Editing a nanobody against a fungal UBC core domain

The target, a UBC core domain-containing protein from Mycosphaerellaceae: MAQQRLTKELHDIESNPPKGISAAVMDEDVFEWLAKIEGAPGGQNYDLSLHMPKDYPSSPPKIGLVTKVKHSKVDANGAIDLEVLTKEGWRQSGTVRDVLEEIRDMLRG

The starting binder, a nanobody of 113 residues: EVQLVESGGGVVQPGGSLRLSCVASRITISGKSMAWYRQTPGNQRDWLATIFGNGNEMYADSVKGRFTVSRDNAKNTVYLQMNSLRPEDTALYYCRDVRYNYWGQGTLVTVSS

The predicted pose of the binder on its target:
Amino acid sequence: MAQQRLTKELHDIESNPPKGISAAVMDEDVFEWLAKIEGAPGGQNYDLSLHMPKDYPSSPPKIGLVTKVKHSKVDANGAIDLEVLTKEGWRQSGTVRDVLEEIRDMLRG
Amino acid sequence: EVQLVESGGGVVQPGGSLRLSCVASRITISGKSMAWYRQTPGNQRDWLATIFGNGNEMYADSVKGRFTVSRDNAKNTVYLQMNSLRPEDTALYYCRDVRYNYWGQGTLVTVSS
Repeated sequence: MAQQRLTKELHDIESNPPKGISAAVMDEDVFEWLAKIEGAPGGQNYDLSLHMPKDYPSSPPKIGLVTKVKHSKVDANGAIDLEVLTKEGWRQSGTVRDVLEEIRDMLRG
Repeated sequence: EVQLVESGGGVVQPGGSLRLSCVASRITISGKSMAWYRQTPGNQRDWLATIFGNGNEMYADSVKGRFTVSRDNAKNTVYLQMNSLRPEDTALYYCRDVRYNYWGQGTLVTVSS
């Protein structure tokens, strides 16, 4: 069940947060999250919005940067060009934690 | 049994400041993400700010630069410092542990001349 899976994933992130990553639901809806990724030391921090599909984890999370950035993998609307976020590259064994870590590494990169 | 009690609301002139408090009981807020919301009659609650368990903060565009969320884990309390208040900030203000669907009575803020 998407809701139970997302609730467990959120709890895991809060209990054992990935380095430089914070995540929480935005409101009462476990399918809408906010996240903040810390950049390199002394660098910029990044705000993200996440929309989880109702069939999660069958489909990837939709994740966009709210913070405006100039980056070859990020478009003007905040859309992120990573294979893991596409239907073709997403696997049901993937997690929001893994995706957030990949985005962090991309931004630090 | 879990209680979140908001306080610090009142009547203030435009341009003024207020500091809201949210005291939690029967849960420990340390390491937890807490958020502030507001509501006007007949409308949905609007998210304003989140303070994450690690202390990171995030704000809605409508309050960014004017409001500051903070926490005092020893007092089991979350704060919302509201500066440069405007008449449109008039609302009932709530805090919440974002993992639980608990809503208290809220604290009323009225911004008027």

The site spanned a helix carrying the target's E14, a strand running from S22 to V25, the loop of M26, D27 and E28, and neighboring strands bearing L34, K36, E38 and D47. The nanobody's CDR2 lay over the strands, its CDR3 reached the helix and the loop, and its framework residues Y37, W47 and W103 gathered around M26 and E28. Numbering runs sequentially along each chain and follows no antibody scheme.

All the structures and binding effects here came from computer prediction, with no laboratory test behind them. Each design was made from, and compared with, the best one so far, called the parent. Edits always refer to the binder.

1. Carrying S33N in CDR1, the binder was predicted to bind better than the starting design. Serine had only grazed the target's E14, A23 and A24. Asparagine hydrogen-bonded to the backbone of A23 and rested against A24, while the binder's R96 gained contact with D27. A strand can offer backbone polar groups even where its side chains are plain alanines, and the longer amide probably reached one that serine could not. This design became the parent.

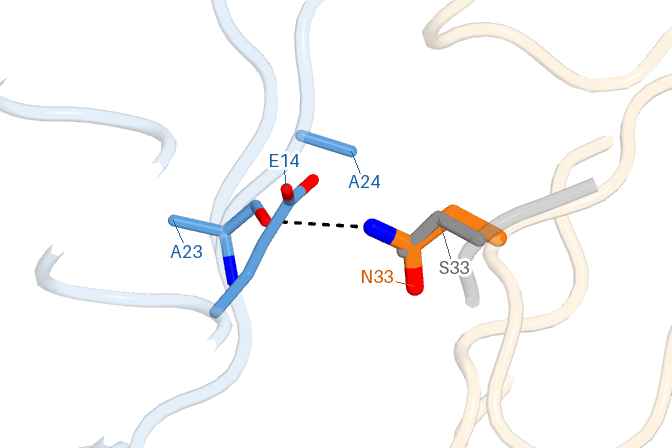
S33N beside the target's E14, A23 and A24, with the old side chain in gray, the new one in orange and target residues in blue. The close-ups each come from a single predicted structure, whose polar contacts are dashed; some don't hold up in repeat predictions, and the text doesn't count them.

2. With N56G in CDR2, engagement with the target was expected to be severely impaired. Asparagine had hydrogen-bonded to the target's S22 and E38 and leaned on K36. Glycine has no side chain to do that, and it also loosens a loop. Either could have mattered in this parent, but the complex could not be modelled reliably enough to tell. The edit was dropped.

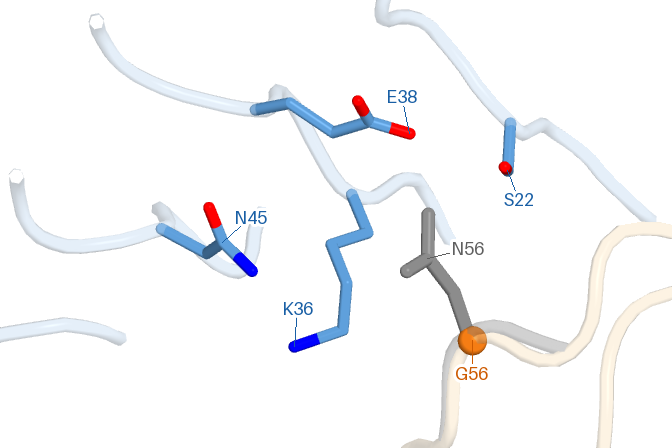
N56G laid onto the parent's pose, near the target's S22, K36 and E38.

3. There was reason to expect that V98T, in CDR3, made binding stronger. Valine had sat against the target's V25, whereas threonine only brushed E14, A24 and V25, so the contacts did not explain the gain. Threonine keeps valine's branched shape while trading a methyl for a hydroxyl, which may suit a partly exposed spot. This design became the parent, carrying S33N+V98T.

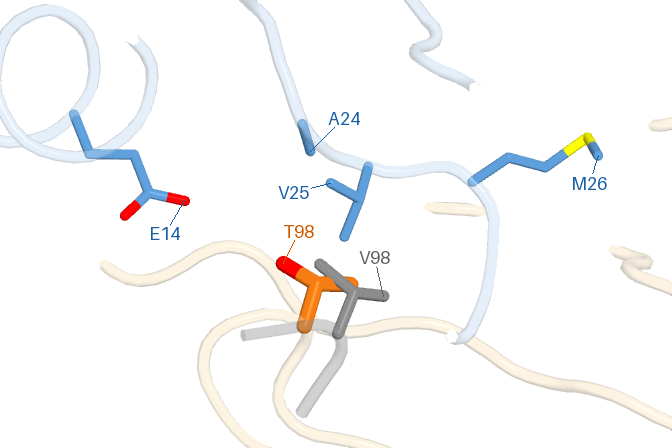
V98T with the target's E14, A24, V25 and M26.

4. T98S made predicted binding weaker. Threonine's light contact with the target's E14, A24 and V25 gave way to equally light contact with V25 and D27. Nearby, the binder's Y37 moved its hydrogen bond from the backbone of M26 to that of D27, and R96 exchanged its bond to the D27 backbone for a salt bridge with E28. Threonine's methyl may have helped hold this region in place. T98 stayed.

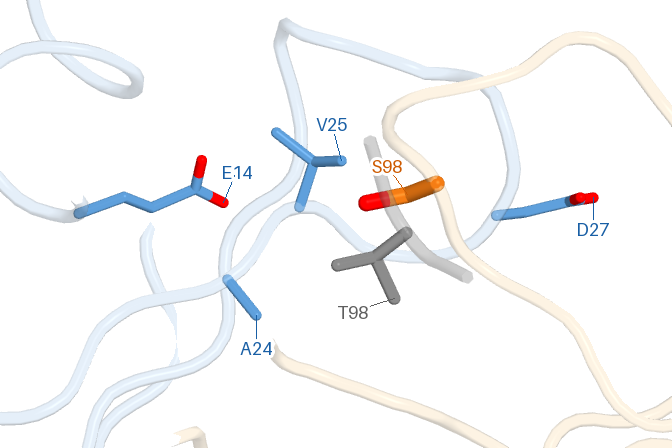
T98S with the target's E14, A24, V25 and D27.

5. The binder carrying N33S+F52Y+T98N+N101H fell far short of the parent in predicted binding. It gave up the N33 hydrogen bond to the target's A23, added a hydroxyl to the ring lying over S22, A23 and A24, and changed two CDR3 residues that had made only faint contact. No dependable pose emerged, and the loss could not be assigned to any single edit. All four were discarded.

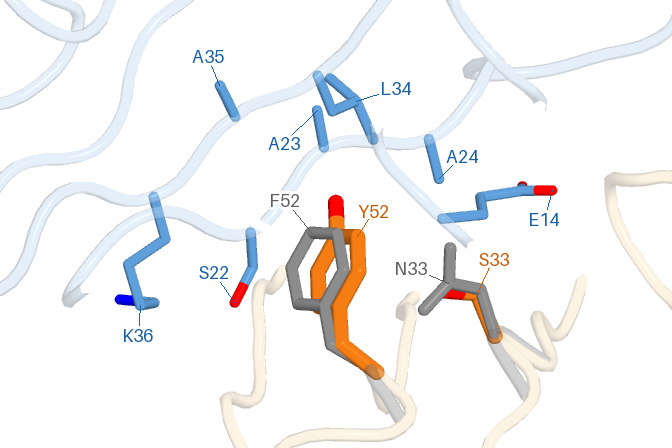
F52Y and N33S laid onto the parent's pose, near the target's E14, S22 to A24 and L34 to K36.

6. Carrying M58E in CDR2, the binder was predicted to bind far worse than the parent. Methionine had lain against the target's L34 and D47. The new complex was too uncertain to read, but glutamate would put a charge against a leucine and bring one acid close to another. That probably made it a poor substitute for a flexible, nonpolar side chain. M58 was kept.

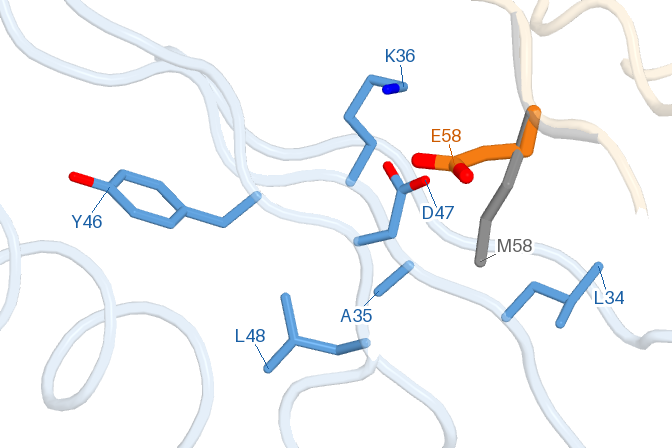
M58E laid onto the parent's pose, near the target's L34, K36 and D47.

7. With N33H, engagement was expected to suffer badly. Yet histidine, like asparagine, hydrogen-bonded to the backbone of the target's A23 and rested on A24, so the contacts offered no explanation. The bulkier, stiffer ring may have been harder to accommodate, a reminder that keeping a hydrogen bond does not guarantee keeping its benefit. The parent was unchanged.

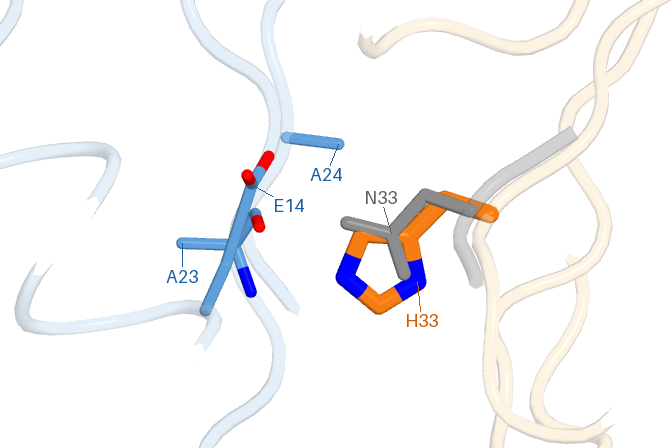
N33H with the target's E14, A23 and A24.

8. There was reason to expect that R96I, in CDR3, made binding much weaker. Arginine had lain along the target's D27 and hydrogen-bonded to its backbone, while isoleucine merely skimmed E28. The binder's Y37 again shifted its bond from the M26 backbone to that of D27. A short hydrocarbon has neither the reach nor the positive charge to complement this acidic loop, which plausibly accounted for the loss. The edit was set aside.

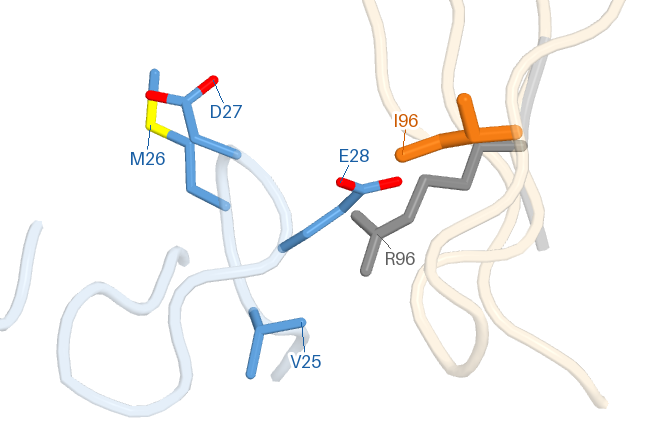
R96I beside the target's V25, M26, D27 and E28.

9. F52V, in CDR2, made predicted binding far weaker. Phenylalanine had covered the target's S22, A23 and A24, whose small side chains leave a shallow surface well suited to a flat ring. The valine design could not be placed with any certainty. Valine is also nonpolar, so the likely problem was that it could not span the same surface. F52 stayed.

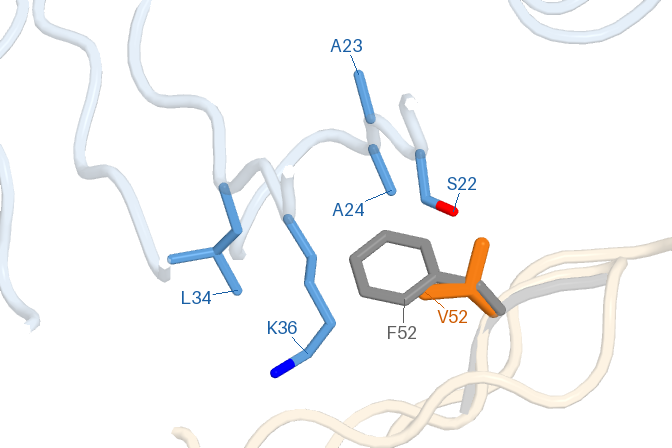
F52V laid onto the parent's pose, near the target's S22, A23, A24, L34 and K36.

10. The binder with N33D greatly underperformed the parent in modelled binding. Aspartate still rested on the target's A24, but it lost the hydrogen bond to A23 and brought a negative charge close to E14. The two side chains are almost the same shape, so chemistry was the likely cause: aspartate lacks the amide's hydrogen-bond donor and would be repelled by the glutamate. The edit was not kept.

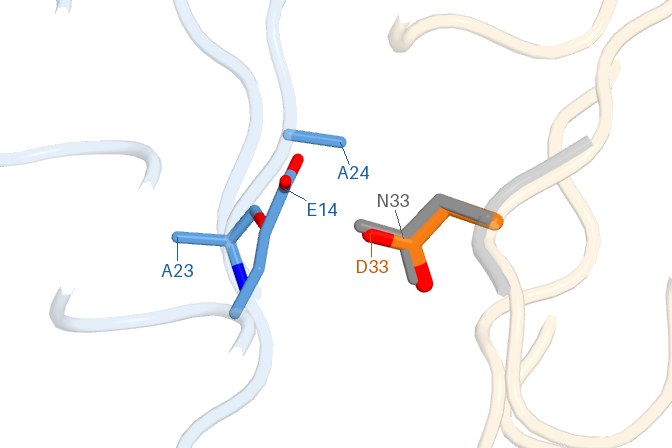
N33D with the target's E14, A23 and A24.

11. Carrying N33R+F52Y+E57M+N101K, the binder was predicted to bind much worse than the parent. The edits replaced the asparagine bonded to the target's A23, the ring over S22 to A24, a residue whose backbone bonded to K36, and one that had just brushed E28. Added positive charge might seem a good match for an acidic site, but this combination gave no trustworthy pose. It shared F52Y with design 5, though neither design isolated that edit. None of the four went forward.

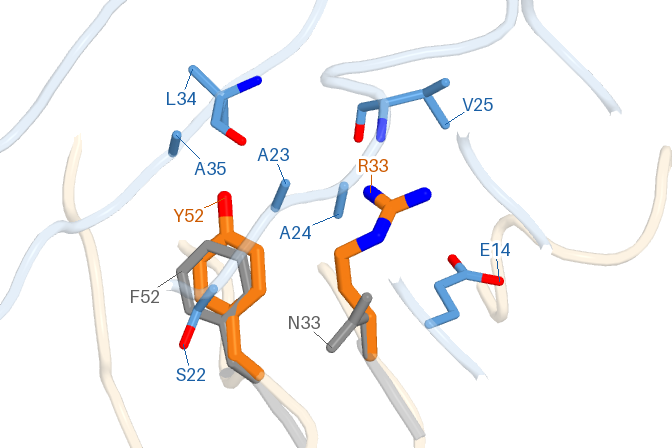
F52Y and N33R laid onto the parent's pose, near the target's E14, S22 to V25, L34 and A35.

12. With R96Y, engagement was expected to be heavily impaired. Tyrosine kept both the contact with the target's D27 and the hydrogen bond to its backbone. The binder's Y37 lost contact with D27, but M58 gained A35 and K36, and R99 settled against E14, so the contacts alone hardly explained so large a drop. Tyrosine and isoleucine both removed a positive charge beside D27 and E28, suggesting that the charge was part of arginine's value. R96 was retained.

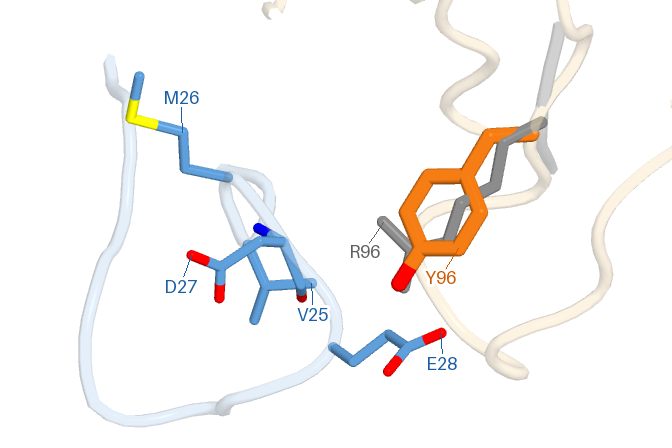
R96Y beside the target's V25, M26, D27 and E28.

13. There was reason to expect that F52L made binding much weaker. The parent's ring had spread across the target's S22, A23 and A24, and the leucine design yielded no reliable arrangement to compare with it. Leucine is larger than valine and strongly hydrophobic, yet it too fared poorly, pointing to a need for phenylalanine's flat shape. The parent stood.

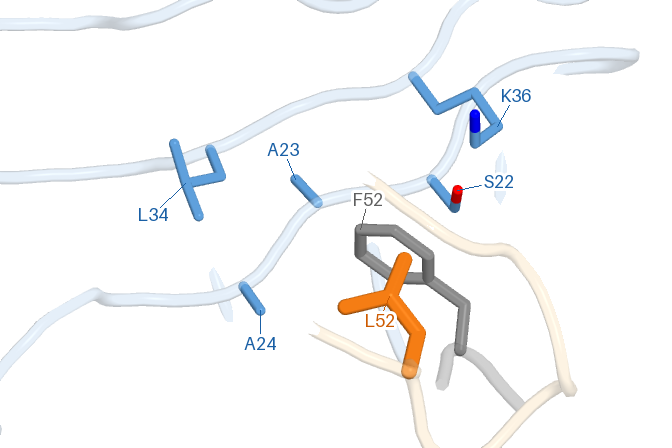
F52L with the target's S22, A23, A24, L34 and K36.

14. N56G+E57T+R99L+Y100N made predicted binding stronger. In CDR3, R99 had only grazed the target's E14 in the parent, whereas leucine nestled against L10, H11 and E14 on the helix. Position 100 made no steady contact before or after. In CDR2, G56 gave up the hydrogen bonds to S22 and E38 and only brushed K36, while T57 preserved the backbone bond to K36. The binder's F52 gained contact with L34, Y37 lost contact with D27, and W103 lost its hydrogen bond to E28. Leucine's nonpolar fit against the helix is an appealing explanation, but no design tested it alone. N56G had been very damaging by itself in design 2, so its effect apparently depended on the surrounding sequence. All four edits joined S33N+V98T in the new parent.

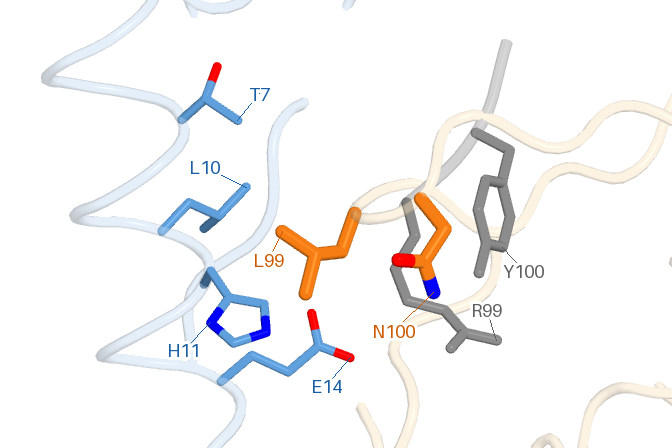
R99L and Y100N, with the target's T7, L10, H11 and E14.

15. The binder carrying T98E lagged far behind this parent in predicted binding. Threonine had lightly touched the target's A24 and V25, and the glutamate design had no well-defined pose. A longer, charged side chain would probably sit badly by those nonpolar residues, with the acidic E14 and D27 also in the vicinity. Even a position with little contact could evidently be selective. T98 stayed.

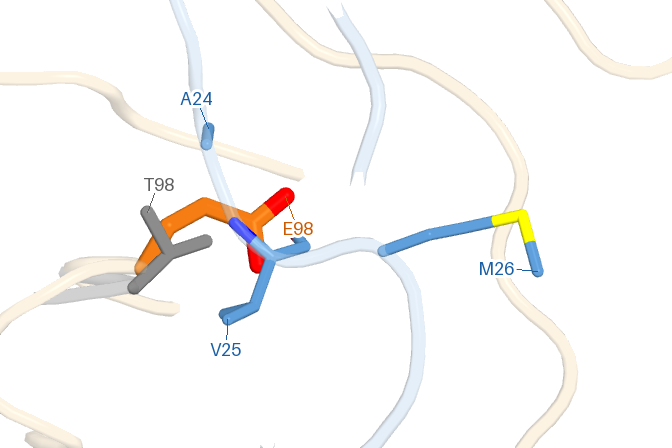
T98E laid onto the parent's pose, near the target's A24, V25 and M26.

16. Carrying F52W, the binder was predicted to bind far worse than the parent. Phenylalanine by now lay across both S22 to A24 and L34 to K36 of the target. Tryptophan left the pose unresolved, perhaps because its double ring was too large for that space. Taken with valine and leucine, this suggested that both size and shape mattered. The edit was dropped.

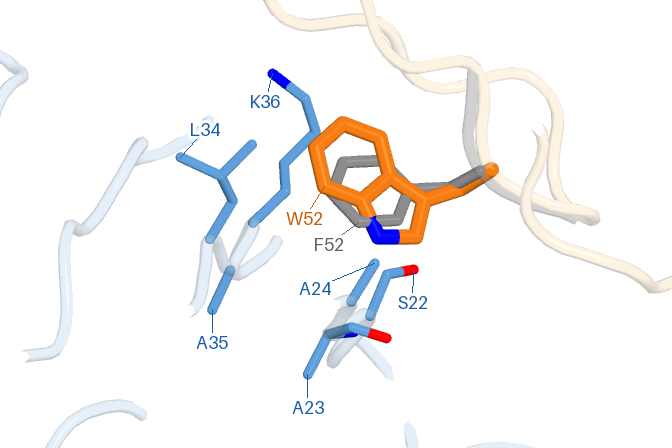
F52W laid onto the parent's pose, near the target's S22 to A24 and L34 to K36.

17. With N33L, engagement was expected to be sharply reduced. Asparagine had bonded to the backbone of the target's A23 and rested on A24, and no credible complex was obtained with leucine. Although broadly similar in shape, leucine cannot form that hydrogen bond and might leave a backbone polar group covered without a partner. N33 was kept.

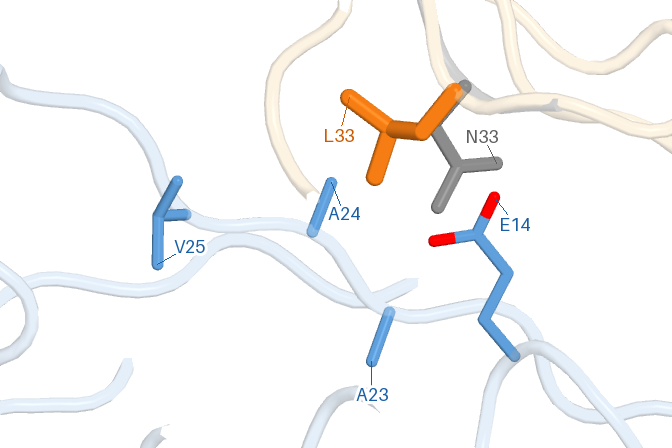
N33L laid onto the parent's pose, near the target's E14, A23, A24 and V25.

The best design overall was design 14, carrying S33N+N56G+E57T+V98T+R99L+Y100N. It was predicted to bind far better than the starting nanobody, and its interface was modelled with confidence.

Its sequence: EVQLVESGGGVVQPGGSLRLSCVASRITISGKNMAWYRQTPGNQRDWLATIFGNGGTMYADSVKGRFTVSRDNAKNTVYLQMNSLRPEDTALYYCRDTLNNYWGQGTLVTVSS

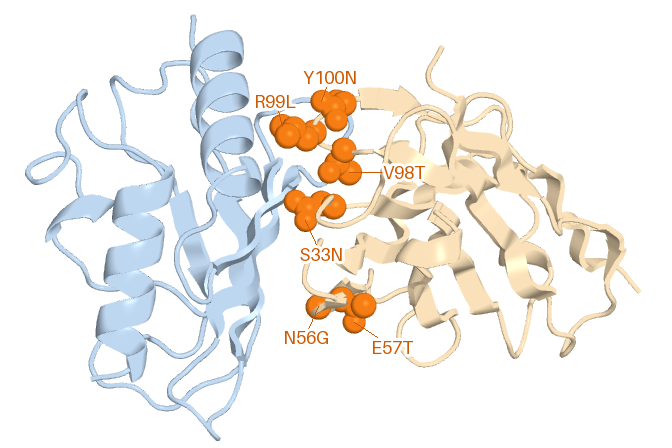
The whole final complex, with the target in pale blue, the binder in pale orange and side chains that differ from the start as orange spheres.

Over the target's strands, the predictions favored phenylalanine at binder position 52 and a small, neutral amide at 33, bonded to the A23 backbone. They preferred methionine to glutamate at 58, beside L34 and D47. In the best model, N54 also hydrogen-bonded to S22, and the backbone of residue 57 bonded to K36.

At the target's acidic loop, the predictions favored the long, positively charged R96. The framework supplied further contacts, though these were never edited: Y37 bonded to the M26 backbone, W47 lay against M26 and L34, R45 formed a salt bridge with E28, and W103 rested against that same glutamate. Near V25, small, branched threonine did best at 98. Leucine at 99 fitted the helix at L10, H11 and E14, but was favored only as part of a combination.

The predictions argued against acids at 33, 58 or 98, against histidine or leucine at 33, against aliphatic or larger side chains at 52, against uncharged replacements for R96, and against glycine at 56 on its own. On the whole, they favored a binder that covered the shallow strands with a ring of the right size, offered hydrogen bonds to the exposed backbone, and met the acidic loop with positive charge.